# Nanobody variants against a rhodanese domain-containing protein

The surface covered by this nanobody combined a largely hydrophobic patch, a loop with its backbone open to hydrogen bonding, and some acidic side chains. It belonged to a rhodanese domain-containing protein from Entomoplasmataceae, of which the sequence below may be a single domain. All structures and binding outcomes described here were computed, not measured.

Target sequence: MNNYEISKNEFYKLVDEGYIVIDVRSIGEDEMTGLSYKDSHNIPYPGVIKNAERLFPNKNEKMIIVCNYGSRSGLTAKTYRQMGYSNVFVLHGGLYGLK

Starting nanobody (VHH) sequence: EVQLVESGGGVVQPGGSLRLSCAASGFVFVLYPMHWVRQAPGKGPEWVSSISLVGMTILYADSVKGRFTISRDNSKNTLYLQMNSLRPEDTALYYCARTKKSTQRVYNSLEYFDYSSQGTLVTVSS

Computed backbone of the complex, before any changes:
């Protein structure tokens, strides 16, 4: 587990500290799975990476990236950190890990 | 608090043009799809156009397609509607609206909107 992958308990702590939740799943995956986080912002992979600077011009933006199991969100967080977004985390196990 | 303030309405002859603006505050503008809606005298509200977060998806009602252009400037928190080749049937109160949910999904139905501006009157008559 890398140093920007977080647990369920860390997820809730960071949300309480003002981190926004970015759900990178495809449109409609919340309905298909029955799984969502109510205060999330749905910006599907890979467009979330392609449009990063247009979406988040502040490189200090505090974000937690989620998807179902962590694959798309892990790649997104890794790429964002390579772009200079230093306050980006990924939820270990994705949204299924919040159950 | 969420605020949407539009401007740019007025009286114009058929075939003319107007540009509407909608200034947004109180929310992270780029994270919400935005919409234009109009209400003609004696009629219910009609969806006109929608634009996604960074403009990747744009939708128009068939009645305005090819004549109206929606755009957004996320650096200025402003939504625009460029209306060209105006017709008398375009006469309406025009207002901007925000999607209830922060998502790349673009809705074309008013049930998904939570905040709207008060509206600016556009009158197309000779």

Residues were numbered sequentially along each chain, without an antibody numbering scheme. In the starting model, binder Val30, Leu31, Leu53 and Val54 covered the patch formed by target His41, Ile43, Asn51, Arg54, Leu55 and Phe56. Binder residues 101 to 105, in CDR3, met the target loop from His41 to Pro44 and reached target Ile27, Asp30 and Glu31.

In each round, a script made one change to the reference, meaning the best design so far. The starting nanobody was the first reference.

## Round 1: Arg105Gly

Arg105Gly ranked worse than the reference and was dropped. The binder's arginine had lain against target Ile27 and formed a salt bridge with target Glu31. Glycine has no side chain for either role, which may be why the variant could not be placed reliably on the target.

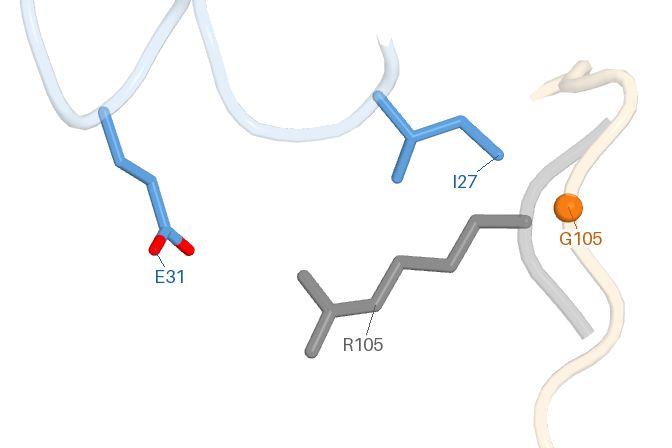
Arg105Gly beside target Ile27 and Glu31, with the old side chain in gray, the new residue in orange and target residues in blue. In every panel, a dashed line is a polar contact in that particular model; the text follows the consensus of the predictions, so the two can differ.

## Round 2: Arg105Ser

With Arg105Ser, predicted binding was weaker, so the arginine stayed. The model gave no dependable binding position. Serine is polar but short and uncharged, and the result suggested that polarity alone could not replace a long, positive side chain between target Ile27 and Glu31.

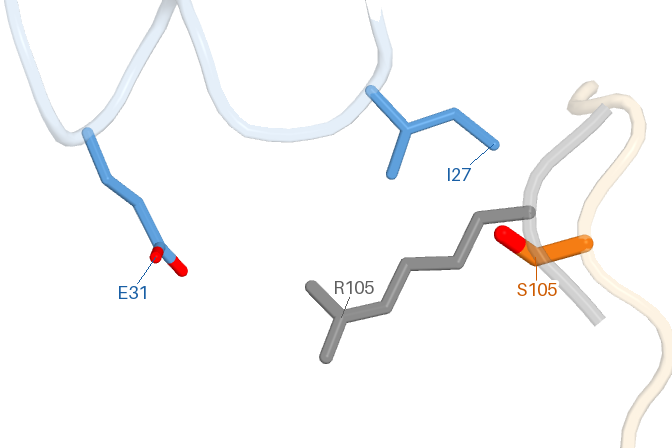
Arg105Ser with target Ile27 and Glu31.

## Round 3: Ser102Lys

Ser102Lys scored below the reference and was not kept. Binder Ser102 had rested against target His41 and hydrogen-bonded to it, while its backbone paired with that of target Asn42. The lysine variant's placement was uncertain, perhaps because a long, charged side chain fitted poorly so near the target loop.

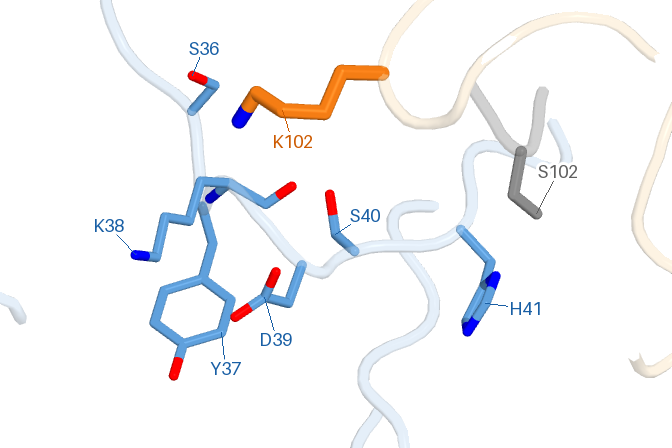
Ser102Lys laid onto the earlier design's pose, with target residues Ser36 through His41.

## Round 4: Leu31Gln

Changing the binder by Leu31Gln weakened predicted binding, and leucine was retained. It had packed against the rings of target His41 and Phe56, whereas the variant had no well-defined pose. Glutamine is similar in size, but its amide needs water or hydrogen-bond partners and probably suited these rings less well.

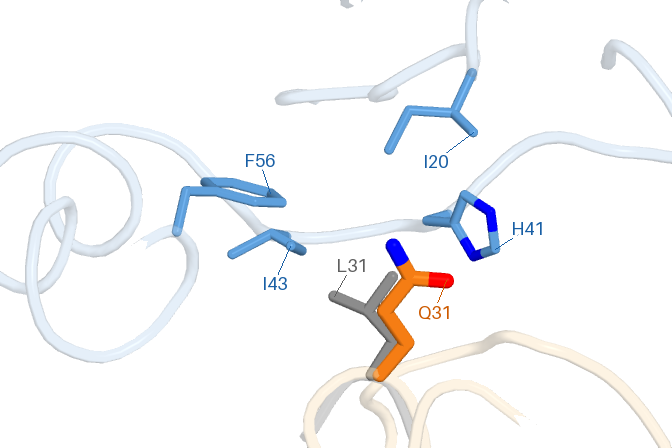
Leu31Gln laid onto the earlier design's pose, with target Ile20, His41, Ile43 and Phe56.

## Round 5: Thr103Gln

The Thr103Gln variant ranked worse, leaving the reference unchanged. Binder Thr103 had hydrogen-bonded to target Asn42. The glutamine complex was too uncertain to show whether that bond, the longer side chain or the shape of CDR3 was responsible.

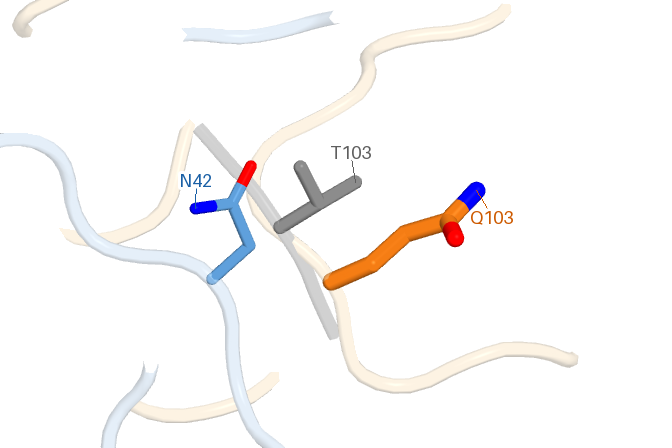
Thr103Gln next to target Asn42.

## Round 6: Ser102Thr

Predicted binding was weaker with Ser102Thr, and the change was discarded. Threonine keeps a hydroxyl that could in principle bond to target His41, yet no trustworthy pose emerged. Its extra methyl group may have crowded the target loop or disturbed the backbone pairing with target Asn42.

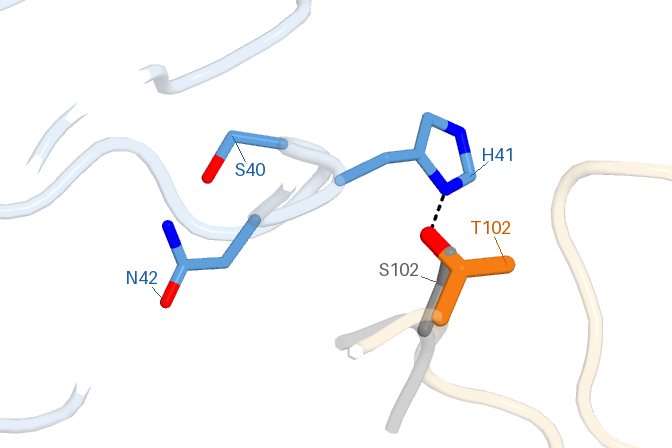
Ser102Thr alongside target Ser40, His41 and Asn42.

## Round 7: Leu53Gln

Leu53Gln scored below the reference, which stayed in place. Binder Leu53 had sat against target Ile43 and Leu55, a contact between purely hydrocarbon side chains. The variant was not docked with confidence, plausibly because burying a polar amide there was unfavorable.

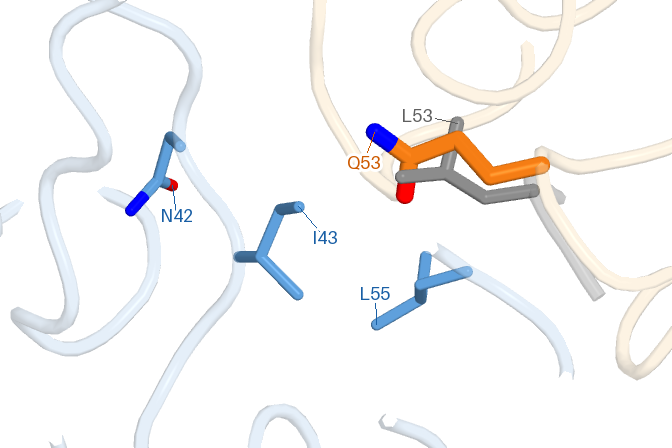
Leu53Gln with target Asn42, Ile43 and Leu55.

## Round 8: Gln104Ser

Gln104Ser ranked better and became the reference. The binder's glutamine had leaned on target Ile43 and Pro44 while pairing backbone to backbone with target Asn42. Serine gave up the packing, kept the pairing and added a side-chain hydrogen bond to the backbone of Asn42. A short side chain with a hydroxyl thus seemed a closer match for this exposed stretch of main chain.

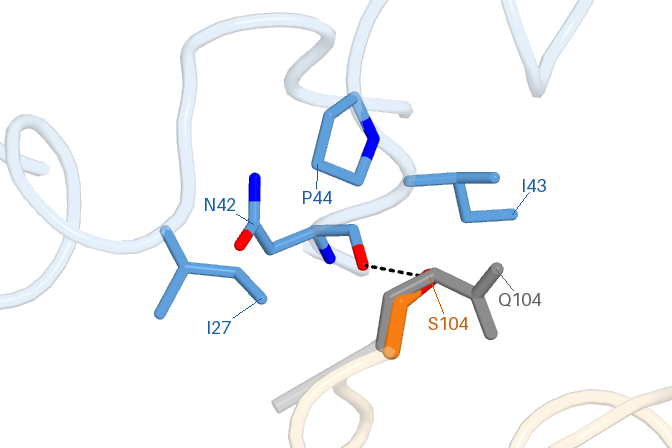
Gln104Ser among target Ile27, Asn42, Ile43 and Pro44.

## Round 9: Ser104Val

Ser104Val scored far below the new reference and was dropped. Valine cannot make serine's side-chain hydrogen bond to the backbone of target Asn42, and it branches close to the main chain. Either feature could explain why the prediction no longer settled on a pose.

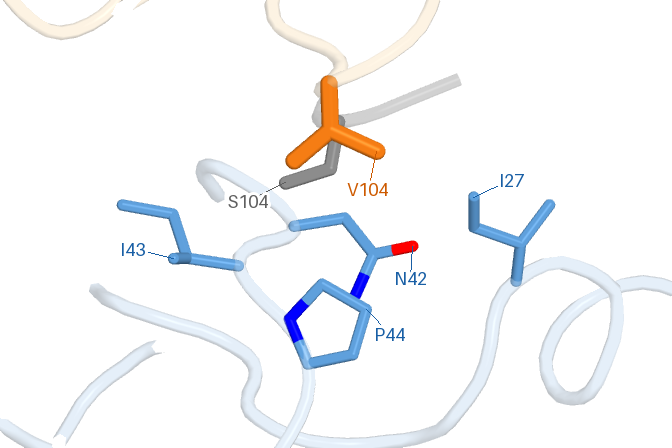
Ser104Val with target Ile27, Asn42, Ile43 and Pro44.

## Round 10: Ser102Tyr

With Ser102Tyr, the design ranked far worse, so serine remained. The close contact with target His41 gave way to an unreliable model of the complex. Lysine, threonine and tyrosine differ in chemistry but are all larger than serine, which pointed to limited room at binder position 102.

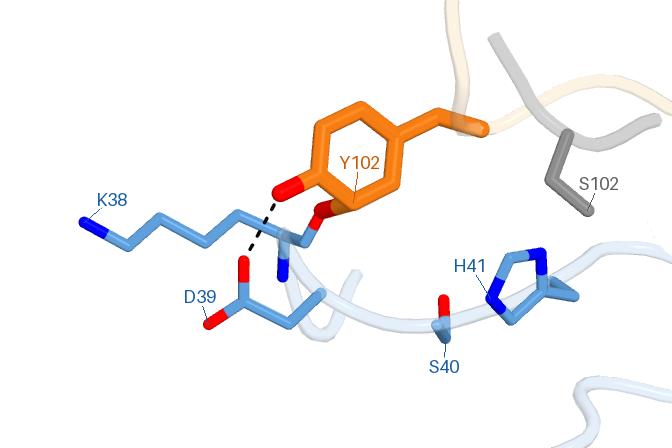
Ser102Tyr near target Lys38, Asp39, Ser40 and His41.

## Round 11: Ser104Tyr

Ser104Tyr made predicted binding much weaker and was not carried forward. No convincing arrangement of the two proteins was found. Tyrosine has a hydroxyl, but at the far end of a bulky ring, where it probably could not reproduce serine's bond to the backbone of target Asn42.

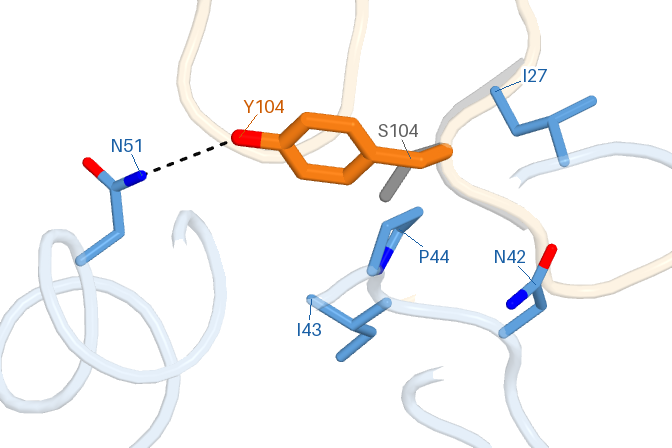
Ser104Tyr with target Ile27, Asn42, Ile43, Pro44 and Asn51.

## Round 12: Thr103Ser

Thr103Ser ranked worse, and the reference stood. In this reference, binder Thr103 only grazed target Asn42, and serine made similarly faint contact with target Ile27 and Asn42. The clearer difference lay two residues along, where binder Arg105 lost its salt bridge to target Glu31. The cost may therefore have been indirect, through a shift in CDR3.

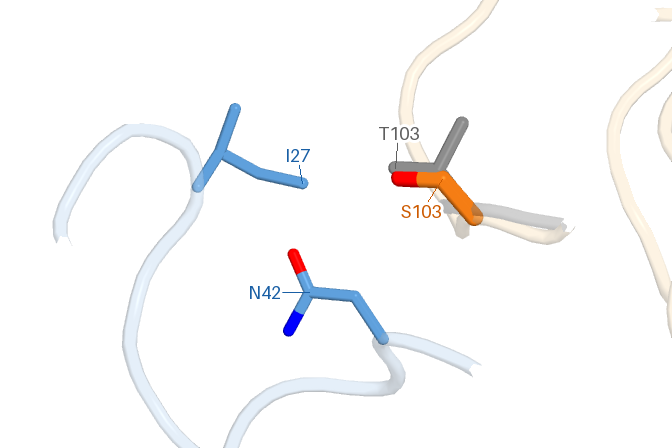
Thr103Ser beside target Ile27 and Asn42.

## Round 13: Met56Glu

Predicted binding was much stronger with Met56Glu, which joined Gln104Ser in the reference. The binder's methionine had merely brushed target Asn51, and glutamate made no consistent contact with the target, so the contacts did not explain the gain. A charged side chain generally tolerates solvent better than methionine, and longer-range electrostatics might have contributed, but both ideas remained conjecture.

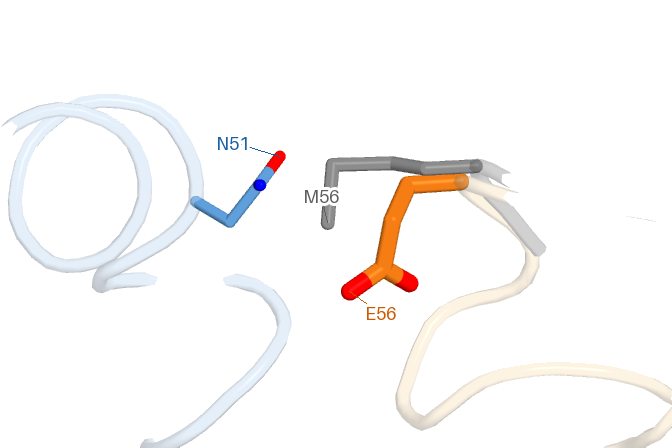
Met56Glu with target Asn51.

## Round 14: Thr103Gly

Thr103Gly scored above the reference and was carried forward. Like threonine, glycine only lightly touched target Asn42, and neighboring binder Ser102 lost its backbone hydrogen bond to that residue. These contacts offered no reason for the improvement. Because glutamine and serine had both ranked worse here, albeit in earlier references, glycine's unusual backbone freedom was one possible cause.

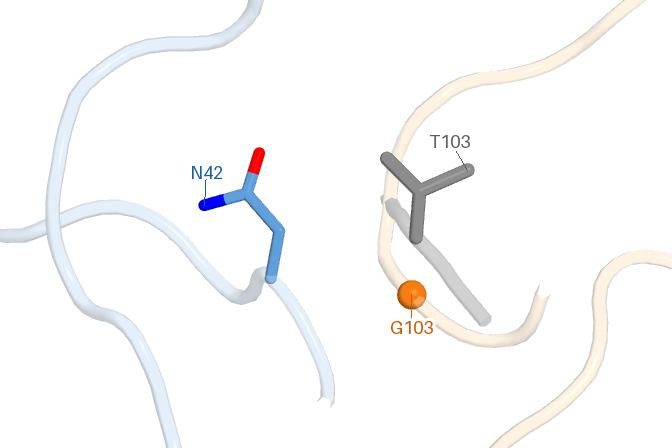
Thr103Gly next to target Asn42.

## Round 15: Leu53Phe

The Leu53Phe variant ranked far worse and was set aside. Leucine had fitted against target Ile43 and Leu55, but with phenylalanine the binder's position became uncertain. Taken with the glutamine result, this suggested that the site favored a particular shape as well as hydrophobicity, and that a large, flat ring fitted it poorly.

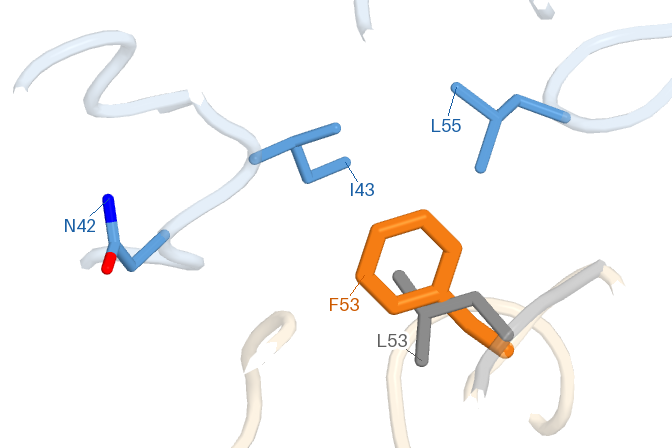
Leu53Phe beside target Asn42, Ile43 and Leu55.

## Round 16: Leu31Asp

Leu31Asp scored far below the reference, so leucine again stayed. Its packing on target His41 and Phe56 was not replaced by any dependable interface. Aspartate is shorter and charged, making it costly to bury. The drop was larger than glutamine's had been in the starting design, consistent with a preference for a nonpolar side chain.

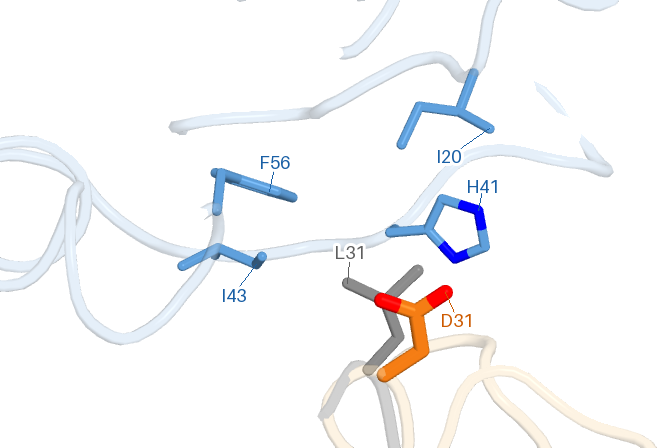
Leu31Asp laid onto the earlier design's pose, with target Ile20, His41, Ile43 and Phe56.

## Round 17: Val28Tyr

Val28Tyr strengthened predicted binding and entered the reference. Binder Val28 had made no lasting contact with the target, whereas tyrosine lay against target Glu61 and hydrogen-bonded to it. The longer side chain apparently bridged a gap that valine could not, offering a ring for packing and a hydroxyl suited to an acidic partner.

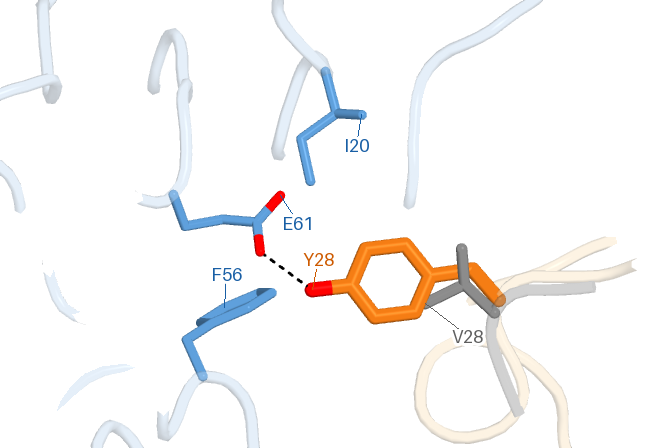
Val28Tyr with target Ile20, Phe56 and Glu61.

## The best-ranked design

The best design of the series carried Val28Tyr, Met56Glu, Thr103Gly and Gln104Ser. It ranked far better than the starting nanobody, and its interface was predicted with confidence.

Final sequence: EVQLVESGGGVVQPGGSLRLSCAASGFYFVLYPMHWVRQAPGKGPEWVSSISLVGETILYADSVKGRFTISRDNSKNTLYLQMNSLRPEDTALYYCARTKKSGSRVYNSLEYFDYSSQGTLVTVSS

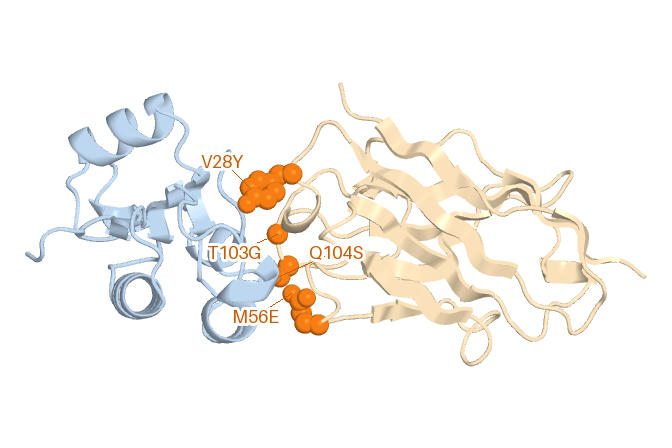
The whole final complex, with the target in pale blue, the binder in pale orange and the side chains that differ from the start as orange spheres.

## What the target favored in a binder

The predictions favored aliphatic side chains over the hydrophobic patch, with binder Leu31 on target His41 and Phe56, and binder Leu53 on target Ile43 and Leu55. Binder Val30 and Val54 also covered this patch but were never varied. Tyrosine at binder position 28 extended the interface to target Glu61.

Along the target loop, the predictions favored small residues. Binder Ser102 hydrogen-bonded to target His41, and binder Ser104 paired with the backbone of target Asn42, although its side-chain bond from round 8 was not seen in the final model. The long, positive side chain of binder Arg105 suited target Ile27 and Glu31. Glycine at binder position 103 and glutamate at 56 were also preferred, for reasons their contacts did not reveal.

The binder changes to avoid, by these predictions, were polar or charged residues at 31, a polar or aromatic residue at 53, side chains larger than serine at 102 or 104, and short, uncharged replacements for Arg105.